The starting design is a nanobody (VHH) that sits with all three of its CDR loops against an ArsR family transcriptional regulator from unclassified Candidatus Bathyarchaeota. Structures and binding effects here are computed, not measured, and may be mistaken.

Target, possibly one domain of the protein: MELDFVDRAILDNMQGSVGVSELADRTGFARTTVLMHLHRLERLGIVVHKKVFTGRRGRPRLLYKLKRPHPSITATANPILIEFKKLRHLCRFEKGRWCKKIKKKCTPKNCPFPIR

Starting binder: QVQLVESGGGLVQAEGSLRLSCLVSGDTFGILSWGWYRQAPGKQREFVARIYFTGSTDYADSVRGRFTISKDNSKKTLYLQMGSLQPEDTAVYYCRLGIYDSYWGQGTQVTVSS

Here is the predicted structure of the unmutated complex.
Amino acid sequence: MELDFVDRAILDNMQGSVGVSELADRTGFARTTVLMHLHRLERLGIVVHKKVFTGRRGRPRLLYKLKRPHPSITATANPILIEFKKLRHLCRFEKGRWCKKIKKKCTPKNCPFPIR
Amino acid sequence: QVQLVESGGGLVQAEGSLRLSCLVSGDTFGILSWGWYRQAPGKQREFVARIYFTGSTDYADSVRGRFTISKDNSKKTLYLQMGSLQPEDTAVYYCRLGIYDSYWGQGTQVTVSS
Repeated sequence: MELDFVDRAILDNMQGSVGVSELADRTGFARTTVLMHLHRLERLGIVVHKKVFTGRRGRPRLLYKLKRPHPSITATANPILIEFKKLRHLCRFEKGRWCKKIKKKCTPKNCPFPIR
Repeated sequence: QVQLVESGGGLVQAEGSLRLSCLVSGDTFGILSWGWYRQAPGKQREFVARIYFTGSTDYADSVRGRFTISKDNSKKTLYLQMGSLQPEDTAVYYCRLGIYDSYWGQGTQVTVSS
């Protein structure tokens, strides 16, 4: 099965063991998007999770990590820039063409992320 | 081709400061994080700090509070400001773009004398 753009974005922001909300913050994706793709990555055997109890009120947090290091990847060129249309469609900070991160309209000119 | 070139390493006295830079050249695409790793003689390469696509950061416990990672997307440059340096910080420091599909720089030597 081929990894899609969102899968790769999640994996490339997954340092250590990390929760869904942290990954959403790291990637800019909505939490539900991150969760759906994490479940897919688990089914593919690429990530694993563990339960961590963080307090007396006993709902554990799920922390995800890479199951194993990916084989060295050297040949595939991936631009650091992302097309604005792709980012806007997936961005958690965008609402009604407004950017909640910078408090300005969500436009290519205003976007604080590395776009093209 | 994507290339990462570190600079700013050198010899510094204990309690001193140093600023590392990593210039990314070539076309990269995606929602990538980038960070710093280091390898001391006889030890395995270890994580130091990472800045994620949206600007949030993460640090190894051994450097938290002393090191600051930052980036300038327009200059395609990653930085590591290292303060309160100790001899234990002596290592080759490597820039890494991505995690799953990653690129590595050649490394820059940092030596902290007592």

Numbering is sequential along each chain, not by an antibody scheme. In CDR1, binder residues 28 to 30 run along target Pro79 to Leu81, while Ile31 rests among target Phe5, Ala9, Thr27, Phe29 and Ile82. In CDR2, Tyr52, Phe53 and Thr54 all hydrogen-bond to target Arg26. In CDR3, the backbones of Ile99, Tyr100 and Asp101 bond to target Asp12, and Asp101 forms a salt bridge with target Arg8. All mutations are in the binder, and each candidate is built from and compared with the incumbent, the best design so far.

The first candidate changes Asp27 to His, Tyr52 to Glu and Phe53 to Trp. It is far less likely to bind, by the model, and cannot be placed reliably. Position 27 has no steady contact to lose, but Tyr52 lies against target Asn13, Gln15 and Arg26, and Phe53 against Leu87, Phe113 and Pro114. Removing one ring and enlarging its neighbour may upset the fit of CDR2.

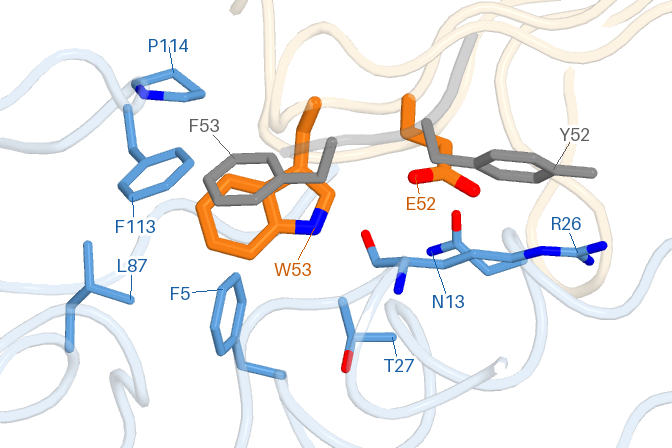
Phe53 to Trp and Tyr52 to Glu, with old side chains gray, new ones orange, and target residues including Asn13, Arg26 and Phe113 blue. These views use one predicted model apiece and draw its polar contacts as dashes; the text counts only contacts that most of the models share.

Thr28 to Arg, Ser33 to Phe and Ser102 to Glu together are far inferior by the score, with no dependable pose. Thr28 follows target Pro79 and Ile80, and little Ser33 bonds to the backbone of target Asp12. A phenyl ring may not fit there, though this candidate cannot single it out.

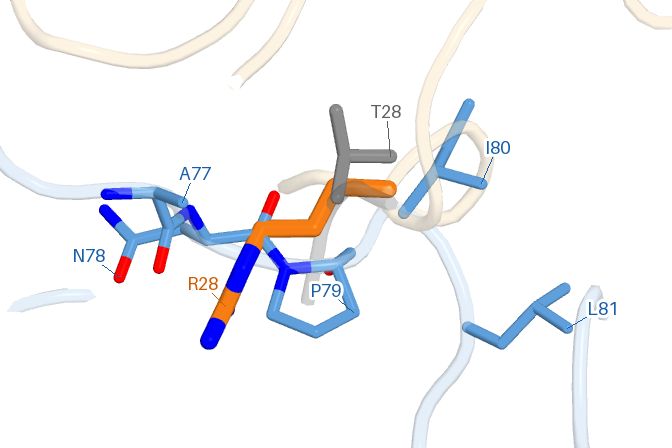
Thr28 to Arg, laid onto the incumbent's pose beside target Pro79, Ile80 and Leu81.

Tyr100 to Trp, alone, is superior by the score and becomes the incumbent. Trp keeps the contacts with target Leu3, Leu11, Ile46, Leu66 and His70 and the backbone bond to Asp12, but gives up the hydrogen bonds to His70. In this mostly nonpolar patch, a broader ring seems worth more than those bonds.

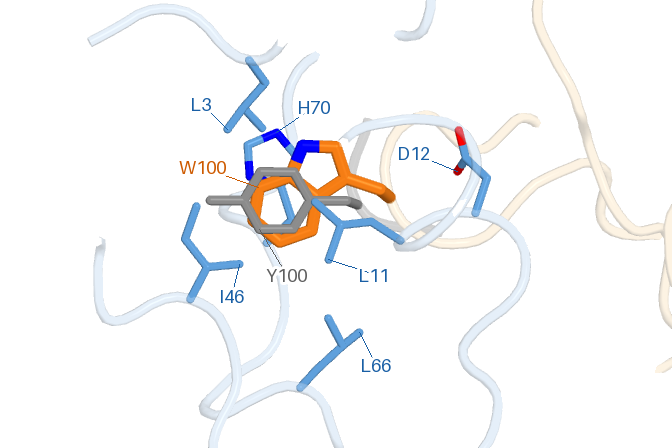
Tyr100 to Trp among target Leu3, Leu11, Ile46, Leu66 and His70.

With Gly30 to Glu, Tyr52 to Gly and Trp100 to Arg, the model finds binding far less likely and settles on no clear placement. Gly30 only grazes the target, so the likelier costs are stripping the ring from beside target Arg26 and putting a charge into the leucine-rich patch.

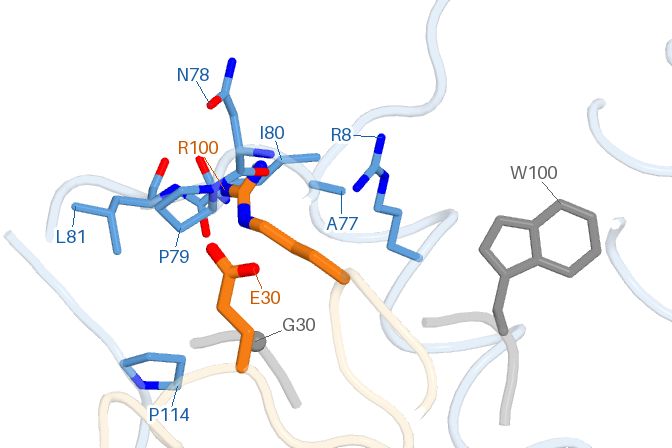
Trp100 to Arg and Gly30 to Glu, laid onto the incumbent's pose, with target Arg8, Pro79 and Pro114.

Gly98 to Tyr is far inferior by the score. Gly98 just brushes target Asp12, and with Tyr the pose becomes uncertain. Because the next residues in the loop bond to Asp12 through their backbones, a bulky side chain here probably crowds or reshapes that arrangement.

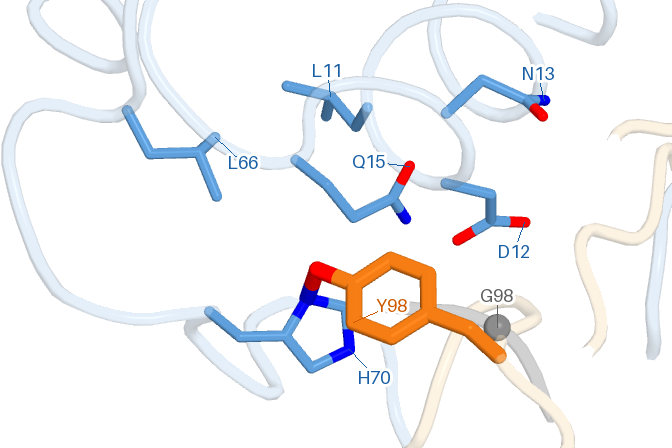
Gly98 to Tyr near target Leu11, Asp12 and Gln15.

Ile31 to Leu makes the design less likely to bind, by the model. Leu meets the same target residues, Phe5, Ala9, Phe29 and Phe113, so its own contacts do not explain the drop. Nearby, binder Phe53 gains target Pro112 but loses its backbone bond to Asn13, and binder Ser33 also parts from Asn13. The altered branching may shift these neighbours.

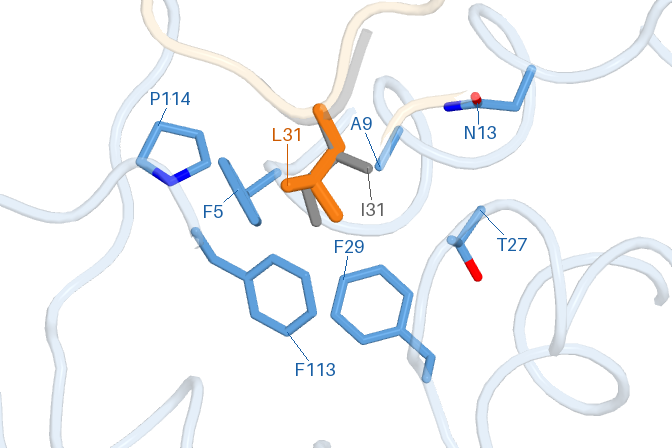
Ile31 to Leu beside target Phe5, Ala9, Phe29 and Phe113.

The pair Ile99 to Tyr and Asp101 to Arg is inferior by the score. Tyr99 reaches target Leu66 but loses Asn13 and its backbone bond to Asp12. Arg101 keeps its own bond to Asp12, yet sets a positive charge near target Arg8 in place of the salt bridge. Contacts around target Gln15 also rearrange, and either mutation could be responsible.

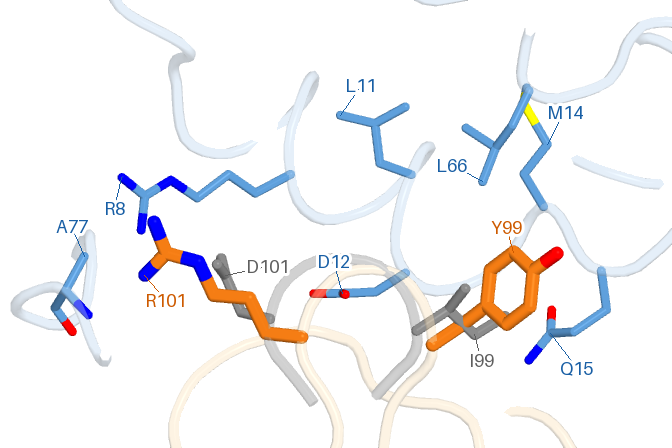
Ile99 to Tyr and Asp101 to Arg with target Arg8, Asp12, Gln15 and Leu66.

Next come Trp100 to Tyr and Asp101 to Glu, which the model makes less likely to bind. Glu preserves both the salt bridge and the backbone bond, while Tyr here no longer reaches target Leu66 or His70. That agrees with the earlier preference for Trp and leaves the effect of Glu unresolved.

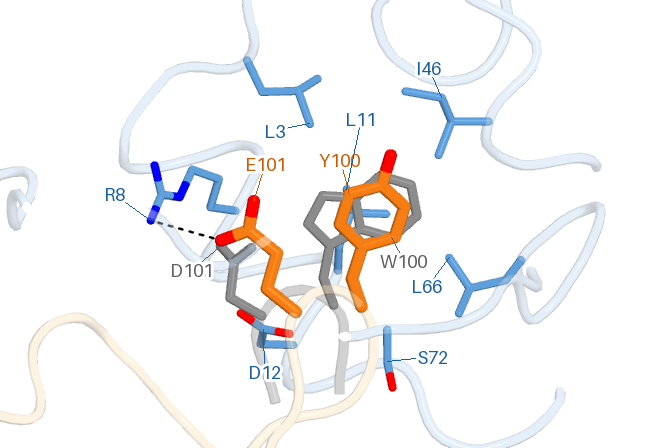
Trp100 to Tyr and Asp101 to Glu with target Arg8, Leu11, Asp12 and Leu66.

Ser56 to Glu with Asp101 to Arg is far inferior by the score, and no trustworthy pose emerges. Ser56 only skims target Arg26. Repulsion from target Arg8 may contribute, but Arg101 holds a pose when paired with Tyr99, so Glu56 or the combination probably matters too.

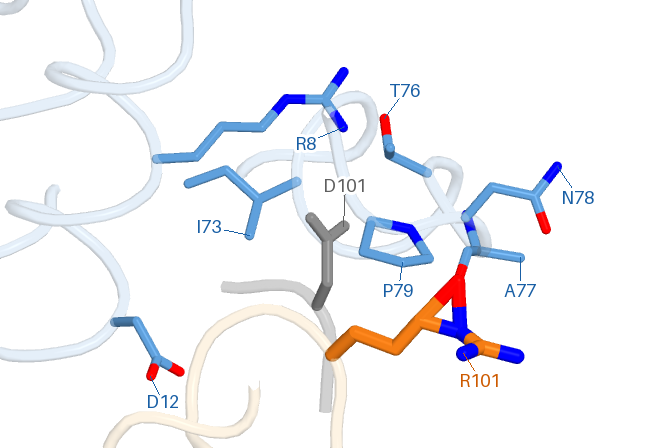
Asp101 to Arg near target Arg8 and Asp12.

Changing Asp101 to Gly and Ser102 to Val leaves the design far less likely to bind, by the model. Neither new residue holds a steady contact, so both the bridge to target Arg8 and the backbone bond to Asp12 disappear. Glycine has the atoms for that backbone bond, which suggests that the loop has loosened or moved.

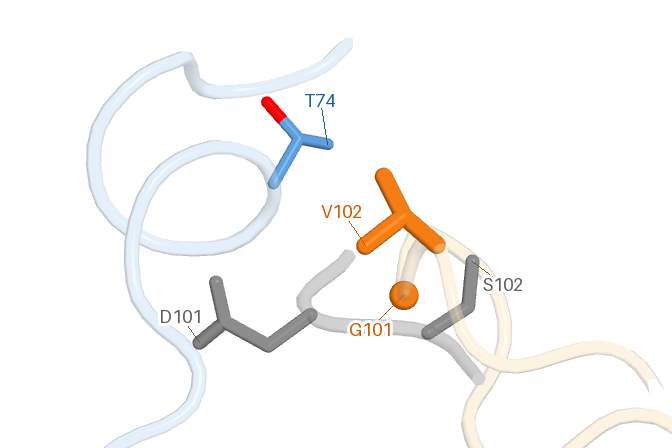
Asp101 to Gly and Ser102 to Val near target Thr74, with the old binder laid onto the new pose.

A candidate carrying Ser33 to His, Tyr52 to Pro and Gly55 to Ser is far inferior by the score and has no reliable placement. Gly55 makes no steady contact, whereas Ser33 and Tyr52 both lie against target Asn13. His may crowd that spot, and Pro removes the ring beside target Arg26 while constraining the backbone.

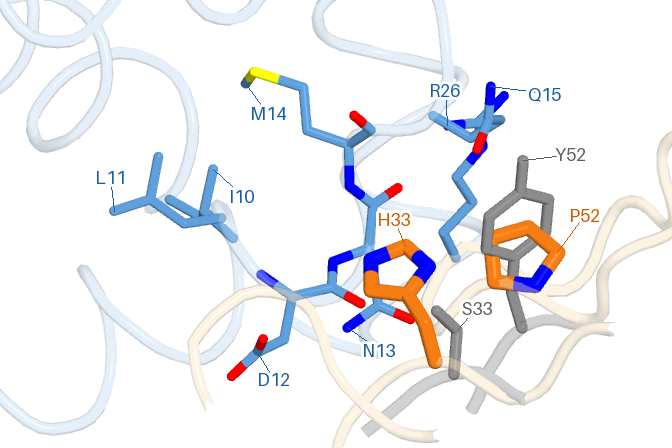
Tyr52 to Pro and Ser33 to His, laid onto the incumbent's pose, with target Asp12, Asn13 and Arg26.

For Phe29 to Gln, Gly30 to Asn and Asp58 to Asn, binding is far less likely by the model, and the pose is unresolved. Gly30 and Asp58 touch the target only lightly, while binder Phe29 leans on target Pro79 and Leu81. Losing that nonpolar contact is a plausible cause, though it is not isolated.

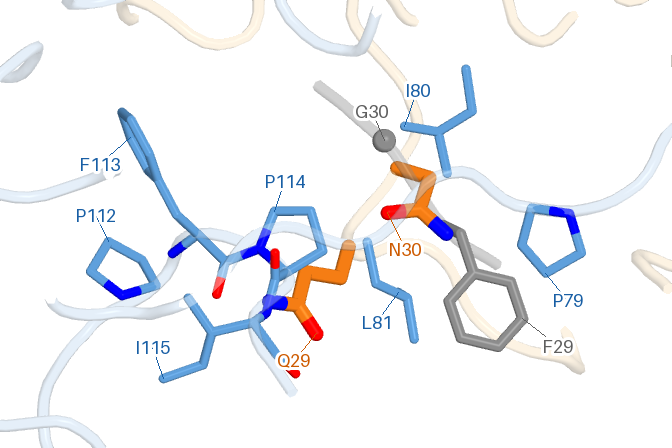
Phe29 to Gln and Gly30 to Asn, laid onto the incumbent's pose, with target Pro79, Leu81 and Pro114.

Ile31 to Trp with Thr54 to Val is superior by the score, and both join Trp100 in the incumbent. Trp31 keeps the contacts of Ile, adds target Thr27, Ile82, Leu87 and Pro114, and hydrogen-bonds to the Thr27 backbone. Val54 gives up the hydroxyl's bonds but keeps the backbone pairing with target Arg26 and touches Phe113. Binder Phe29 moves from target Pro79 and Leu81 to Phe5, Arg8 and Ala9. Fuller occupation of the pocket around position 31 would explain why Trp does what Leu cannot, but Val54 may share the credit.

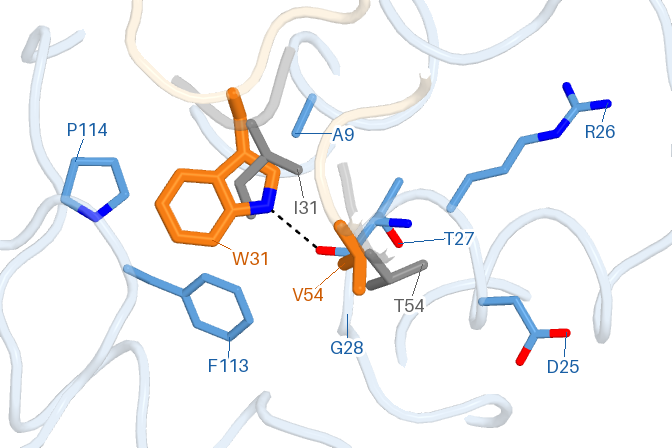
Ile31 to Trp and Thr54 to Val with target Ala9, Arg26, Thr27 and Phe113.

Asp27 to Glu, Gly30 to Leu and Asp101 to Asn make the design more likely to bind, by the model, and all are carried forward. Position 27 still only grazes target Ile80, and Leu30 loses the backbone bond that Gly makes to it. Asn101 drops the salt bridge to target Arg8 but retains the backbone bond to Asp12. Elsewhere, binder Ser33 and Val54 gain backbone bonds to target Asn13 and Lys101, respectively. The contacts do not clearly explain the gain, but the salt bridge appears dispensable here.

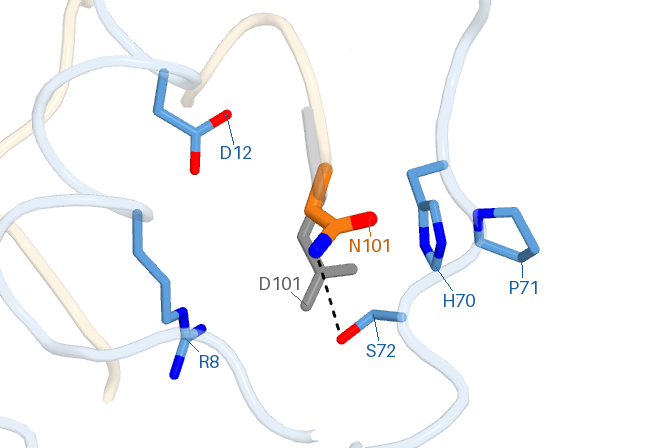
Asp101 to Asn near target Arg8, Asp12 and His70.

Asp58 to Gly with Ile99 to Trp is about level by the score, so the incumbent stays. Asp58 has only a faint contact with target Arg26 to lose. Trp99 trades contact with target Asn13 for a hydrogen bond to the Met14 backbone. Unlike Tyr99, it keeps the backbone bond to target Asp12, which may be why it is tolerated.

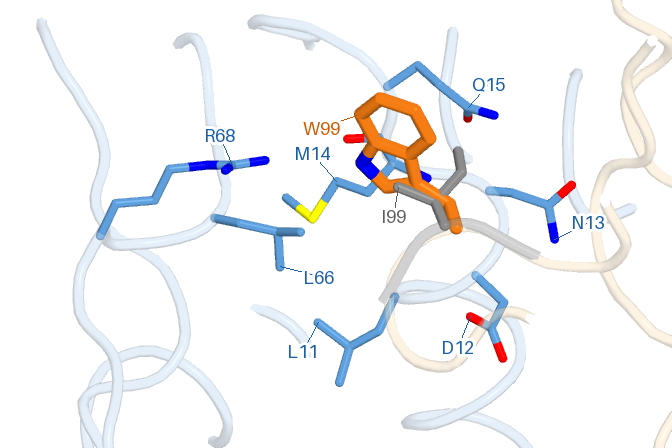
Ile99 to Trp beside target Asp12, Met14 and Gln15.

Phe29 to Leu, Ser56 to Asp and Asn101 to Glu give a candidate far inferior by the score, without a credible pose. Binder Phe29 spans target Phe5, Arg8, Ala9 and Ile80, a surface Leu may cover poorly. Glu101 keeps its contacts in an earlier candidate, so suspicion falls more on the lost ring or the acid at position 56.

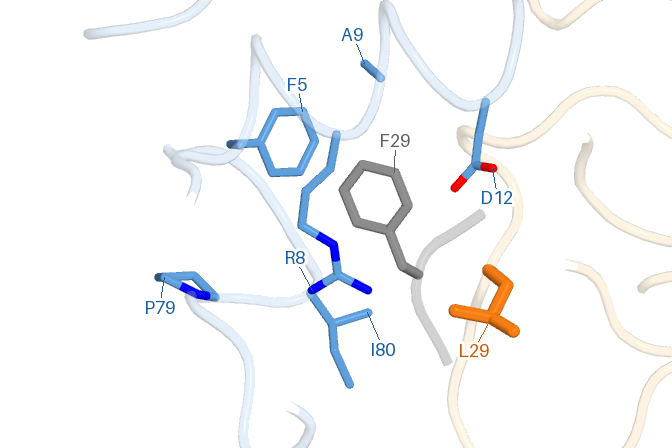
Phe29 to Leu, laid onto the incumbent's pose, with target Phe5, Arg8, Ala9 and Ile80.

The best design overall carries Asp27 to Glu, Gly30 to Leu, Ile31 to Trp, Thr54 to Val, Tyr100 to Trp and Asp101 to Asn. By the model it is far more likely to bind than the start, and its interface is predicted with confidence.

Its sequence: QVQLVESGGGLVQAEGSLRLSCLVSGETFLWLSWGWYRQAPGKQREFVARIYFVGSTDYADSVRGRFTISKDNSKKTLYLQMGSLQPEDTAVYYCRLGIWNSYWGQGTQVTVSS

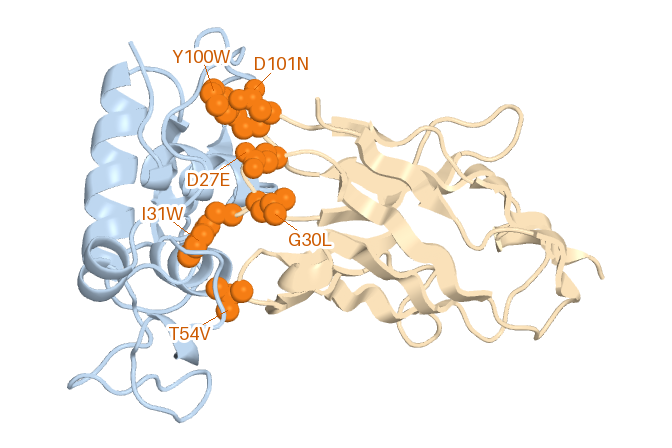
The whole final complex, target pale blue and binder pale orange, with side chains that differ from the start as orange spheres.

Against this target, the predictions favor large aromatic side chains on two nonpolar patches. Binder Trp100 covers target Leu3, Leu11 and His70, and is the only gain traced to a single mutation. Binder Trp31, which arrives with Val54, fills the pocket lined by target Phe5, Phe29, Ile82, Leu87 and Phe113, with binder Phe29 alongside. Binder Tyr52, Phe53 and Val54 hold the region around target Arg26.

They also favor preserving the backbone bonds from binder positions 33 and 99 to 101 to target Asp12. That points to a small Ser at 33, Gly at 98, Ile or possibly Trp at 99, and Asn or Asp at 101, where a negative charge is not required. The clearest things to avoid are Tyr at 98 and Leu at 31. On the weaker evidence of combined mutations, the predictions also disfavor bulk at 33, loss of the rings at 29 or 52, acids at 56, Arg at 100, and Arg or Gly at 101.